# An Antibody Fv on a LytTR-Type Domain: Edits at the Interface

The target is an HTH LytTR-type domain-containing protein from the bacterium Runella; the sequence used may be only one domain of it. LytTR domains are best known for binding DNA.

Target sequence: MNLLPTSPGSTVTLLKDTPGTISLLRGSVTIGYDDIVRLEGESNYTRFVLANGRTLLTSRNIGFYESLLPENFLRVHKRCILNRAYVTEKCKGYVRMSDGAEVEVARRKRRIVKTRNA

The binder is an antibody Fv, one heavy and one light variable domain. Residues are numbered sequentially along each chain, not by an antibody scheme.

Starting design: VH: EVQLVESGAEVKKPGSSVKVSCKASGGTLIDSRISWVRQAPGQGLEWMGGILFFDGAPNYAQKFQGRVTITADRSTSTVYMELSGLRSEDTAVYYCARLPFGFFTVDTDLWGRGTLVTVSS VL: QSVLTQPPSASGTPGQRVTISCSGSSSIPDGSWMYWYQQLPGTAPKLLIYRNNYRPSGVPDRFSGSKSGTSASLAISGLRSEDEADYYCATLTGSPDDVVFGGGTKLTVL

This is the structural model for those sequences.
Amino acid sequence: MNLLPTSPGSTVTLLKDTPGTISLLRGSVTIGYDDIVRLEGESNYTRFVLANGRTLLTSRNIGFYESLLPENFLRVHKRCILNRAYVTEKCKGYVRMSDGAEVEVARRKRRIVKTRNA
Amino acid sequence: EVQLVESGAEVKKPGSSVKVSCKASGGTLIDSRISWVRQAPGQGLEWMGGILFFDGAPNYAQKFQGRVTITADRSTSTVYMELSGLRSEDTAVYYCARLPFGFFTVDTDLWGRGTLVTVSS
Amino acid sequence: QSVLTQPPSASGTPGQRVTISCSGSSSIPDGSWMYWYQQLPGTAPKLLIYRNNYRPSGVPDRFSGSKSGTSASLAISGLRSEDEADYYCATLTGSPDDVVFGGGTKLTVL
């Protein structure tokens, strides 16, 4: 997983042969959708939580990313977009993710999560 | 585990600039937002700005816009804050800090010990 | 014009419960999380409460936080002399500044 270019001034690498990815930092970094556990948002910042235990922090609000992600990514909270593939347990009002995090699910989003596993 | 090590105290004349460094030891800053927070003697905490170490994007408090510059050096895991046009009221302790963002899994913060900058004629 | 307003001082005797208020202005985004910092004399601040009411590891449960709307409160039960410190609330506002601290409250233990 390429989280960051190793050299300053790297140009955008064309992603013609890497389907299933999202480009960050004006294309200087690419991440596979399958490597993303969830996105967390606060104000103008978004944190990508990755399957390898690493995170990335960008200067874009979480809403910016919502339309860039495939349908297995669910906006469950104003501060969270989760990858359904990494949900390990569905509970009332929250889900548990593969990294152990408990993520609140907004009341109006609970049906989407409940019907998937109930 | 990770420690933020700040540069030493400085005495400056009015009108000059100061550049304080903040180096990570025992870990990485790759996933961090590093802030600069100052505290004048007997006063409260004042956020000056911060930088996303990963992409190098700084953001500045409105009060300091135009006077403060925050940069990061990935090769040395060091963040710098430079404050120009110094005045006596800029006498303060300058902290670098990794402040928590409002994320579900973050429960820690990290502060340097602070760098005293004294501005006097 | 302060975004976060705290009383400048508070006091209590050992064993007492004290609270420190933090009132947010209307400029604070809905659903913002409140953080509390303790600063002992001569030291850097230390995170005491995050996300309104959560404690980092090592912070005793006699410290508690709450938030309703834009108003927040830090409570210290079983007050001890070592709690004598300055206490700051803080939040991420996003505009015009990303981070704002309250003015601080000096807690004196009598």
């Amino acid at each position: 997983m390429n989280l960051l270019p190793t050299s300053p001034g790297s140009t955008v690498t064309l992603l013609k042969d890497t389907p299933g990815t999202i480009s960050l930092l004006r294309g200087s970094v690419t991440i596979g959708y399958d490597d993303i556990v969830r996105l967390e948002g606060e104000s103008n910042y978004t944190r990508f939580v990755l399957a390898n235990g690493r995170t990335l922090l960008t200067s874009r609000n979480i809403g910016f990313y919502e339309s860039l992600l495939p349908e297995n990514f669910l906006r469950v909270h104003k501060r969270c977009i989760l990858n359904r593939a990494y949900v390990t347990e569905k509970c009332k009002g929250y889900v548990r993710m593969s990294d152990g995090a408990e993520v609140e699910v907004a009341r109006r989003k609970r049906r989407i999560v409940k019907t998937r596993n109930a | 585990e990770v420690q933020l090590v700040e540069s030493g105290a400085e005495v400056k004349k009015p009108g000059s600039s100061v550049k304080v460094s903040c180096k990570a030891s025992g870990g990485t800053l790759i996933d961090s937002r590093i802030s600069w927070v100052r505290q004048a003697p007997g006063q409260g905490l004042e956020w000056m700005g911060g930088i996303l170490f990963f992409d190098g994007a700084p953001n500045y408090a409105q009060k300091f816009q135009g006077r403060v510059t925050i940069t990061a050096d990935r090769s040395t895991s060091t963040v710098y804050m430079e404050l120009s046009g110094l005045r006596s009221e800029d006498t303060a302790v300058y902290y670098c800090a990794r402040l928590p963002f409002g994320f579900f899994t973050v429960d820690t913060d990290l502060w340097g010990r602070g760098t005293l900058v004294t501005v006097s004629s | 014009q302060s975004v976060l307003t705290q009383p400048p001082s508070a006091s209590g005797t050992p064993g007492q419960r004290v609270t420190i208020s933090c009132s947010g202005s209307s400029s604070i985004p809905d659903g913002s999380w409140m953080y509390w910092y303790q600063q002992l004399p001569g030291t850097a601040p230390k995170l005491l409460i995050y996300r309104n009411n959560y404690r980092p590891s090592g912070v005793p449960d006699r410290f508690s936080g709450s938030k309703s709307g834009t108003s927040a409160s830090l409570a210290i039960s079983g007050l001890r002399s070592e709690d004598e410190a300055d206490y700051y609330c803080a939040t991420l506002t996003g505009s015009p500044d990303d981070v704002v601290f309250g003015g601080g409250t000096k807690l004196t233990v009598l």

Structures and outcomes alike are computed: each complex is predicted, then judged at its interface, and nothing here is measured.

In the starting pose the heavy chain does most of the work. In CDR-H1, D31 hydrogen-bonds to target T55 and R33 packs against Y45. In CDR-H2, L52 lies over Y45, L57, T58 and S59, while F54 reaches L25 and V29. CDR-H3 brings three phenylalanines: F101 on L57, F103 on E40, G41, R47 and L57, and F104 on E40, H77, R79 and E104. Next to them, T105 hydrogen-bonds to R47. The light chain adds W33 against R79 and D98 on Y45. The target surface is thus mixed: greasy patches around L25 and L57, with charged E40, R47 and R79 close by.

## 1. Heavy D31R/F104W, light L92Q

Heavy D31R/F104W with light L92Q probably impairs binding, so the starting design remains the running best. Before the edits, heavy D31 bonds to T55, heavy F104 packs among E40, H77, R79 and E104, and light L92 only grazes E42 and S43. The mutant has no reliable predicted pose, so its new contacts cannot be read. One plausible factor is size: tryptophan is bulkier than phenylalanine and may fit poorly at 104. The three edits cannot be separated.

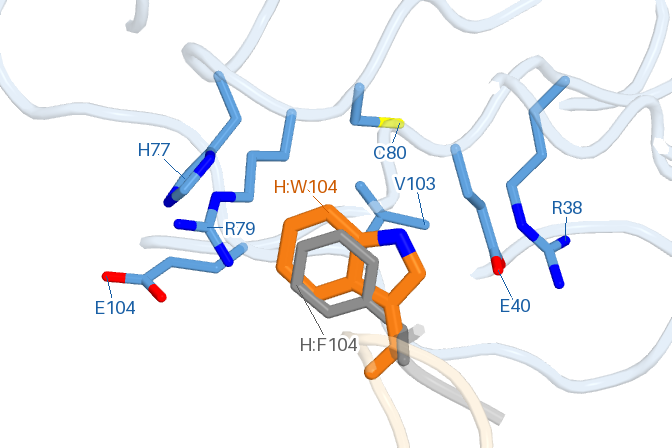
Close-up of heavy F104W, old side chain gray and new one orange, with target residues in blue, including E40, H77, R79 and E104. Throughout, dashed lines are the polar contacts of just the one model drawn; only those that persist from model to model count as bonds in the text.

## 2. Heavy L52M/F104M, light D97S

Applied to this binder, heavy L52M/F104M with light D97S is predicted to be strongly beneficial for binding the target, and this mutant becomes the running best. M52 keeps Y45 and L57 but gives up T58 and S59. M104 still touches H77 and E104, adds C80 and V103, and its backbone hydrogen-bonds to E40. Light S97 sits at the edge, near E42 and S43. The whole pose shifts: T105 gains hydrogen bonds to R38 and E40, while F101 loses L57 and F54 loses V29. A flexible, nonpolar methionine may suit position 104 better than a rigid ring, but the gain belongs to the set of edits.

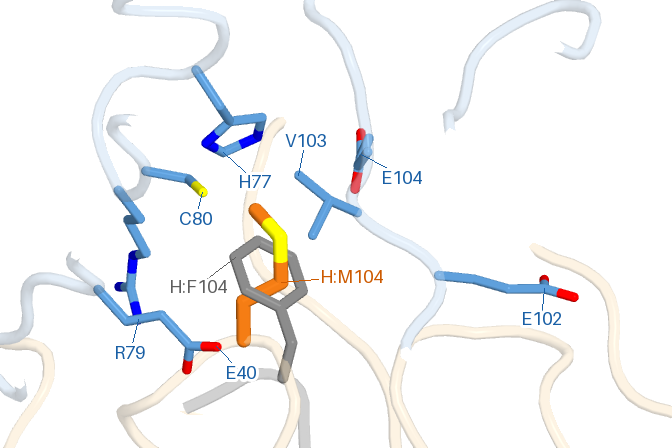
Close-up of heavy F104M with target residues including E40, H77, R79, C80 and V103.

## 3. Heavy M52F/D55Y/T105E

Once heavy M52F/D55Y/T105E is introduced, the interaction between this binder and the target is predicted to weaken sharply; the running best stands. There, M52 packs on Y45 and L57, D55 hydrogen-bonds to Y45, and T105 bonds to R38, E40 and R47. None of the three new side chains can be placed with confidence. Glutamate at 105 brings a negative charge close to E40, also negative, which may outweigh any attraction to the nearby arginines.

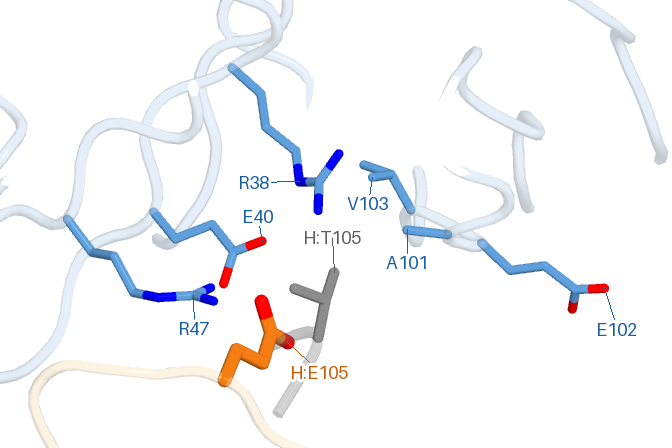
Close-up of heavy T105E, laid onto the earlier design's pose, with target residues including R38, E40, R47 and A101.

## 4. Heavy F103L/T105S, light T93D

With the running best as the baseline, heavy F103L/T105S with light T93D lowers predicted affinity for the target by a wide margin, and the mutant is dropped. F103 is a central contact, packing on E40, G41, E42, Y45, R47 and L57. T105 holds its hydrogen bonds to R38, E40 and R47, while light T93 has no steady target contact. The mutant's pose is too uncertain to show what replaces them. Leucine is nonpolar but lacks the aromatic ring, so it may cover this broad patch less well.

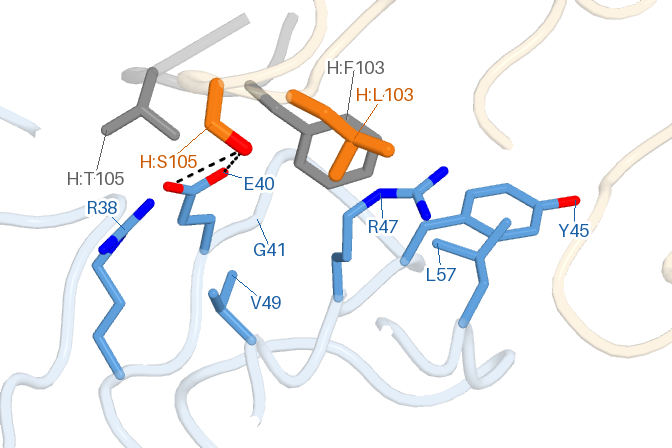
Close-up of heavy F103L and T105S with target residues including E40, G41, Y45, R47 and L57.

## 5. Heavy D31T/M52Y, light P96V

Our model suggests that heavy D31T/M52Y with light P96V greatly hinders recognition of the target, leaving the running best in place. D31 gives up its carboxylate, which hydrogen-bonds to T55. M52 leaves Y45 and L57 for a larger, partly polar tyrosine, and light P96 lies only at the fringe near E42 and S43. No trustworthy pose emerges. The bulk of an aromatic ring at 52 may be part of the trouble, though the edits arrive together.

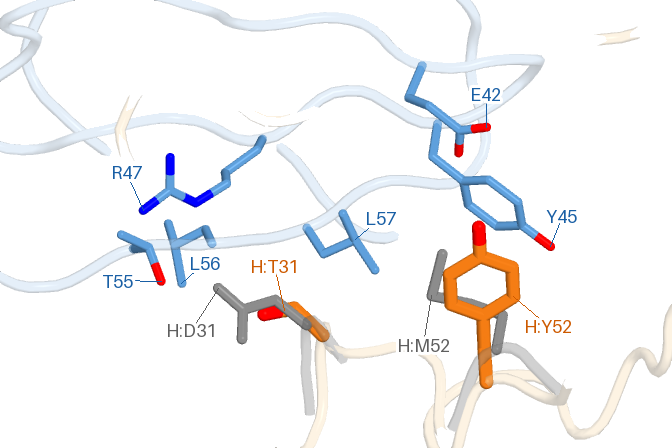
Close-up of heavy D31T and M52Y, laid onto the earlier design's pose, with target residues including Y45, T55 and L57.

## 6. Heavy G102S/T105S

Heavy G102S/T105S probably impairs binding severely, and the running best is unchanged. G102 makes a backbone hydrogen bond to R79, while T105 bonds to R38, E40 and R47 and packs on E40 and A101. The prediction gives no dependable picture of either serine. Serine at 105 keeps a hydroxyl but loses threonine's methyl group, and with it some nonpolar packing. Whether that or the change at 102 matters more is unresolved.

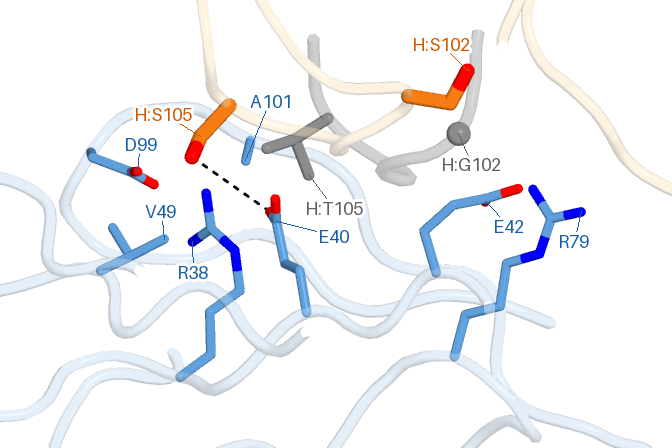
Close-up of heavy G102S and T105S with target residues including R38, E40, R79 and A101.

## 7. Heavy F54L/G102S/F103S

Applied to this binder, heavy F54L/G102S/F103S is predicted to be highly detrimental to binding the target, so the running best holds. F54 packs on L25 and L57, G102 bonds through its backbone to R79, and F103 covers the stretch from E40 to R47 together with L57. The mutant's contacts cannot be resolved. F103S replaces a large aromatic side chain with a small polar one, which probably costs much of that packing.

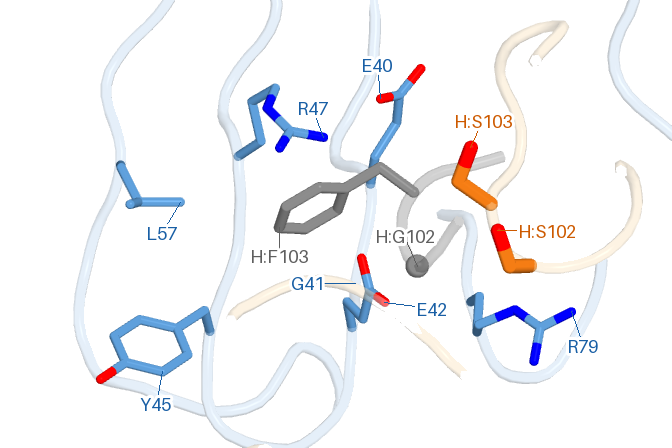
Close-up of heavy G102S and F103S with target residues including E40, Y45, R47, L57 and R79.

## 8. Heavy D31A/V106T

Once heavy D31A/V106T is introduced, the predicted interaction between this binder and the target weakens markedly, and the running best carries on. D31 hydrogen-bonds to T55; V106 packs on R47. The mutant yields no confident arrangement. Alanine's side chain cannot hydrogen-bond, so the link to T55 is likely lost, though V106T may contribute as well.

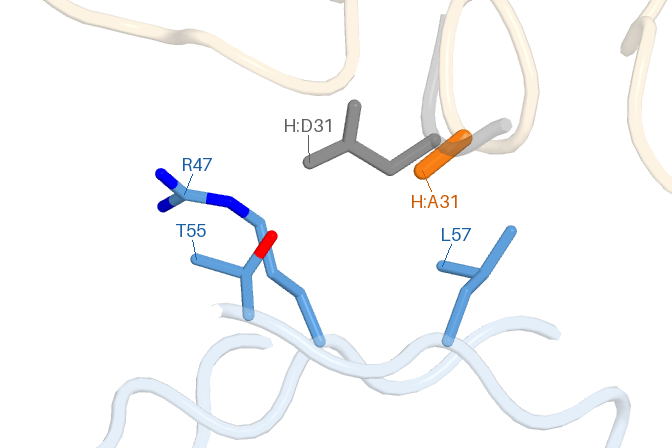
Close-up of heavy D31A, laid onto the earlier design's pose, with target residues R47, T55 and L57.

## 9. Heavy D31I/G102V, light P96Y

With the running best as the baseline, heavy D31I/G102V with light P96Y lowers predicted affinity for the target substantially; the mutant is not kept. D31 again starts with its bond to T55, G102 with its backbone bond to R79, and light P96 with a marginal position by E42 and S43. Where the new residues settle is unclear. Isoleucine, like alanine, has no side-chain group to hydrogen-bond with T55, which may explain part of the loss.

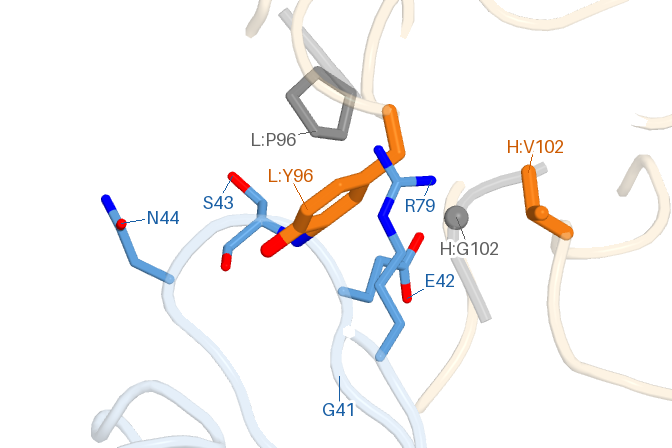
Close-up of heavy G102V and light P96Y with target residues including E42, S43 and R79.

## 10. Heavy M52I, light W33Y

Our model suggests that heavy M52I with light W33Y enhances recognition of the target, and this mutant becomes the running best. I52 keeps Y45 and L57 and also packs on T58 and S59. Light Y33 stays against R79 but loses the hydrogen bond W33 makes to E104. The pose shifts again: F54 now reaches V29 and F101 packs on Y45 and L57, while G102 loses its bond to R79 and M104 leaves H77 and C80. The wider nonpolar packing in the heavy chain may outweigh those losses.

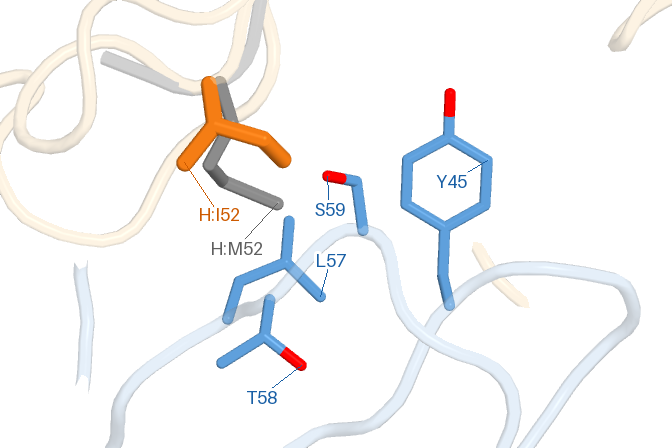
Close-up of heavy M52I, the old binder laid onto the new pose, with target residues Y45, L57, T58 and S59.

## 11. Heavy D55V/F101Y

Heavy D55V/F101Y probably impairs binding by a large margin, so the running best stays. In it, D55 packs on L25 and F101 on Y45 and L57. The mutant's pose cannot be trusted. Tyrosine keeps the ring at 101 but adds a polar hydroxyl beside a nonpolar surface, a possible cost. D55V removes a charge at the same time, so blame cannot be assigned.

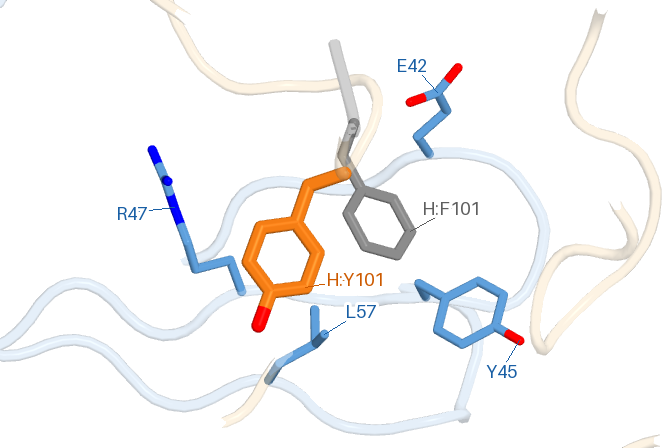
Close-up of heavy F101Y, laid onto the earlier design's pose, with target residues E42, Y45, R47 and L57.

## 12. Heavy D31Y, light L92I

Applied to this binder, heavy D31Y with light L92I is predicted to be strongly detrimental to binding the target, and the running best is retained. D31 both bonds to and packs on T55, and light L92 packs on E42 and S43. Neither replacement has a settled position. Tyrosine trades a small, charged side chain for a large, neutral one, which may not suit the site by T55. Light L92I is milder chemically, but its share is unknown.

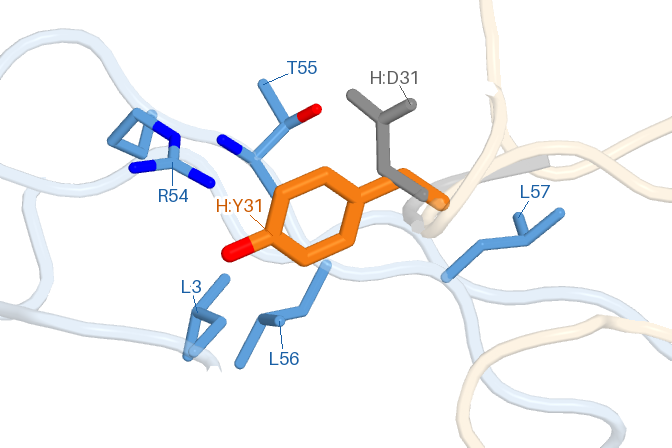
Close-up of heavy D31Y, laid onto the earlier design's pose, with target residues including R54, T55 and L57.

## 13. Heavy G102S, light S32D/G94D

Once heavy G102S with light S32D/G94D is introduced, the predicted interaction between this binder and the target weakens greatly; the running best remains. This time the contacts are readable. Light D32 gains a salt bridge with R79, and heavy S102 packs on E42 where G102 had a backbone hydrogen bond. But light D94 loses the backbone bond to S43, heavy F101 comes off Y45 and L57, and T105 loses its backbone bond to R47. One new charge pair probably does not repay the lost aromatic packing.

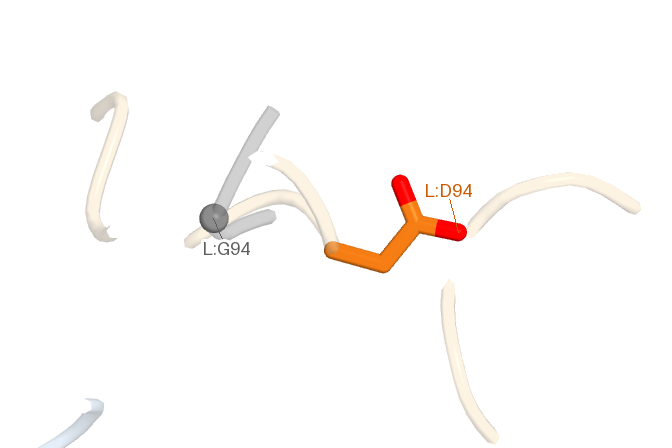
Close-up of light G94D, the old binder laid onto the new pose, with no target residue close enough to be drawn.

## 14. Heavy I30L/G102S, light G94D

With the running best as the baseline, heavy I30L/G102S with light G94D raises predicted affinity for the target, and this mutant becomes the running best. I30 only brushes L4 and R54; L30 gains a backbone-to-backbone hydrogen bond with L57. S102 hydrogen-bonds to E42 and R79, where G102 has only a backbone bond to E42. Light D94 gives up its backbone bond to S43 and stays nearby. Serine's hydroxyl may help at 102. Compared with the previous mutant, which shares G102S and G94D, this one has I30L and lacks S32D, so either difference could matter.

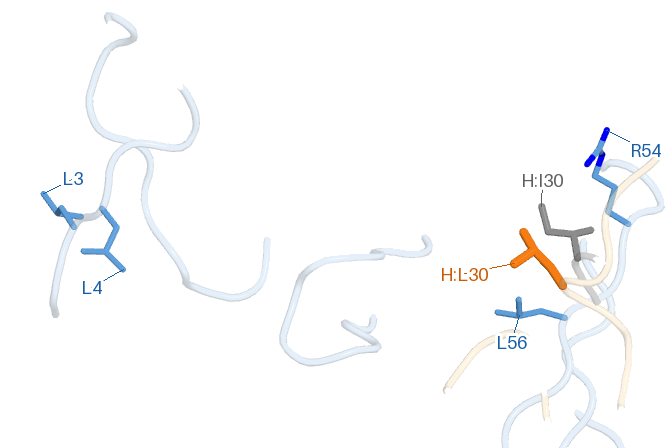
Close-up of heavy I30L with target residues L3, L4, R54 and L56.

## 15. Heavy D55S/T105S

Our model suggests that heavy D55S/T105S severely hinders recognition of the target, so the running best is kept. D55 hydrogen-bonds to both the side chain and the backbone of S59. T105 bonds to E40 and R47 and packs on E40. The mutant offers no reliable pose. Serine at 55 is shorter and uncharged, so it may hold S59 less well, while serine at 105 again drops a methyl group.

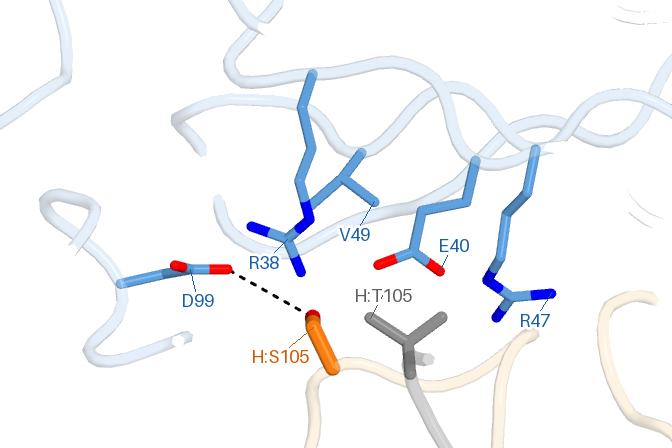
Close-up of heavy T105S with target residues including R38, E40 and R47.

## The final design

The overall best is the mutant carrying heavy I30L, L52I, G102S and F104M with light W33Y, G94D and D97S. It is predicted to bind far better than the start, with a confident interface.

Final design: VH: EVQLVESGAEVKKPGSSVKVSCKASGGTLLDSRISWVRQAPGQGLEWMGGIIFFDGAPNYAQKFQGRVTITADRSTSTVYMELSGLRSEDTAVYYCARLPFSFMTVDTDLWGRGTLVTVSS VL: QSVLTQPPSASGTPGQRVTISCSGSSSIPDGSYMYWYQQLPGTAPKLLIYRNNYRPSGVPDRFSGSKSGTSASLAISGLRSEDEADYYCATLTDSPSDVVFGGGTKLTVL

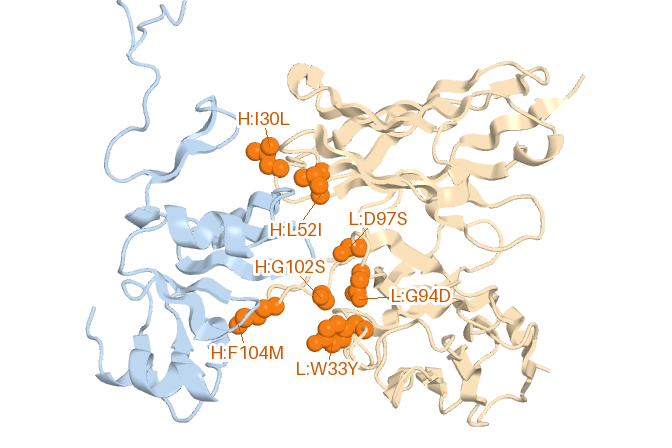
The whole final complex, target pale blue and binder pale orange, with the side chains that differ from the start as orange spheres.

## What this target wants from a binder

The predictions favor a heavy-chain-led interface. Around Y45 and L57, they favor nonpolar side chains: isoleucine at heavy 52, and phenylalanine at 101 and 103. Mutants with phenylalanine or tyrosine at 52, tyrosine at 101, or leucine or serine at 103 all fare worse, though always alongside other edits. Phenylalanine at 54 covers the greasy patch of L24, L25 and V29. At 104, methionine appears in a gain and tryptophan in a loss.

Polar anchors matter too. Threonine at heavy 105 serves E40 and R47; every mutant with serine or glutamate there does worse, again in company. Aspartate is favored at heavy 31, by T55, and at 55, by S59, since no tested replacement at either position appears in an improved mutant. In the final pose, heavy D107 also forms a salt bridge with R47.

Heavy 102 depends on context: serine appears in several losses and in one gain, where it bonds to E42 and R79. The light chain plays a smaller part, with P96 and S97 near Y45. The predictions advise against trading nonpolar packing for an isolated new charge, and against judging any edit alone when it was tried only in a group.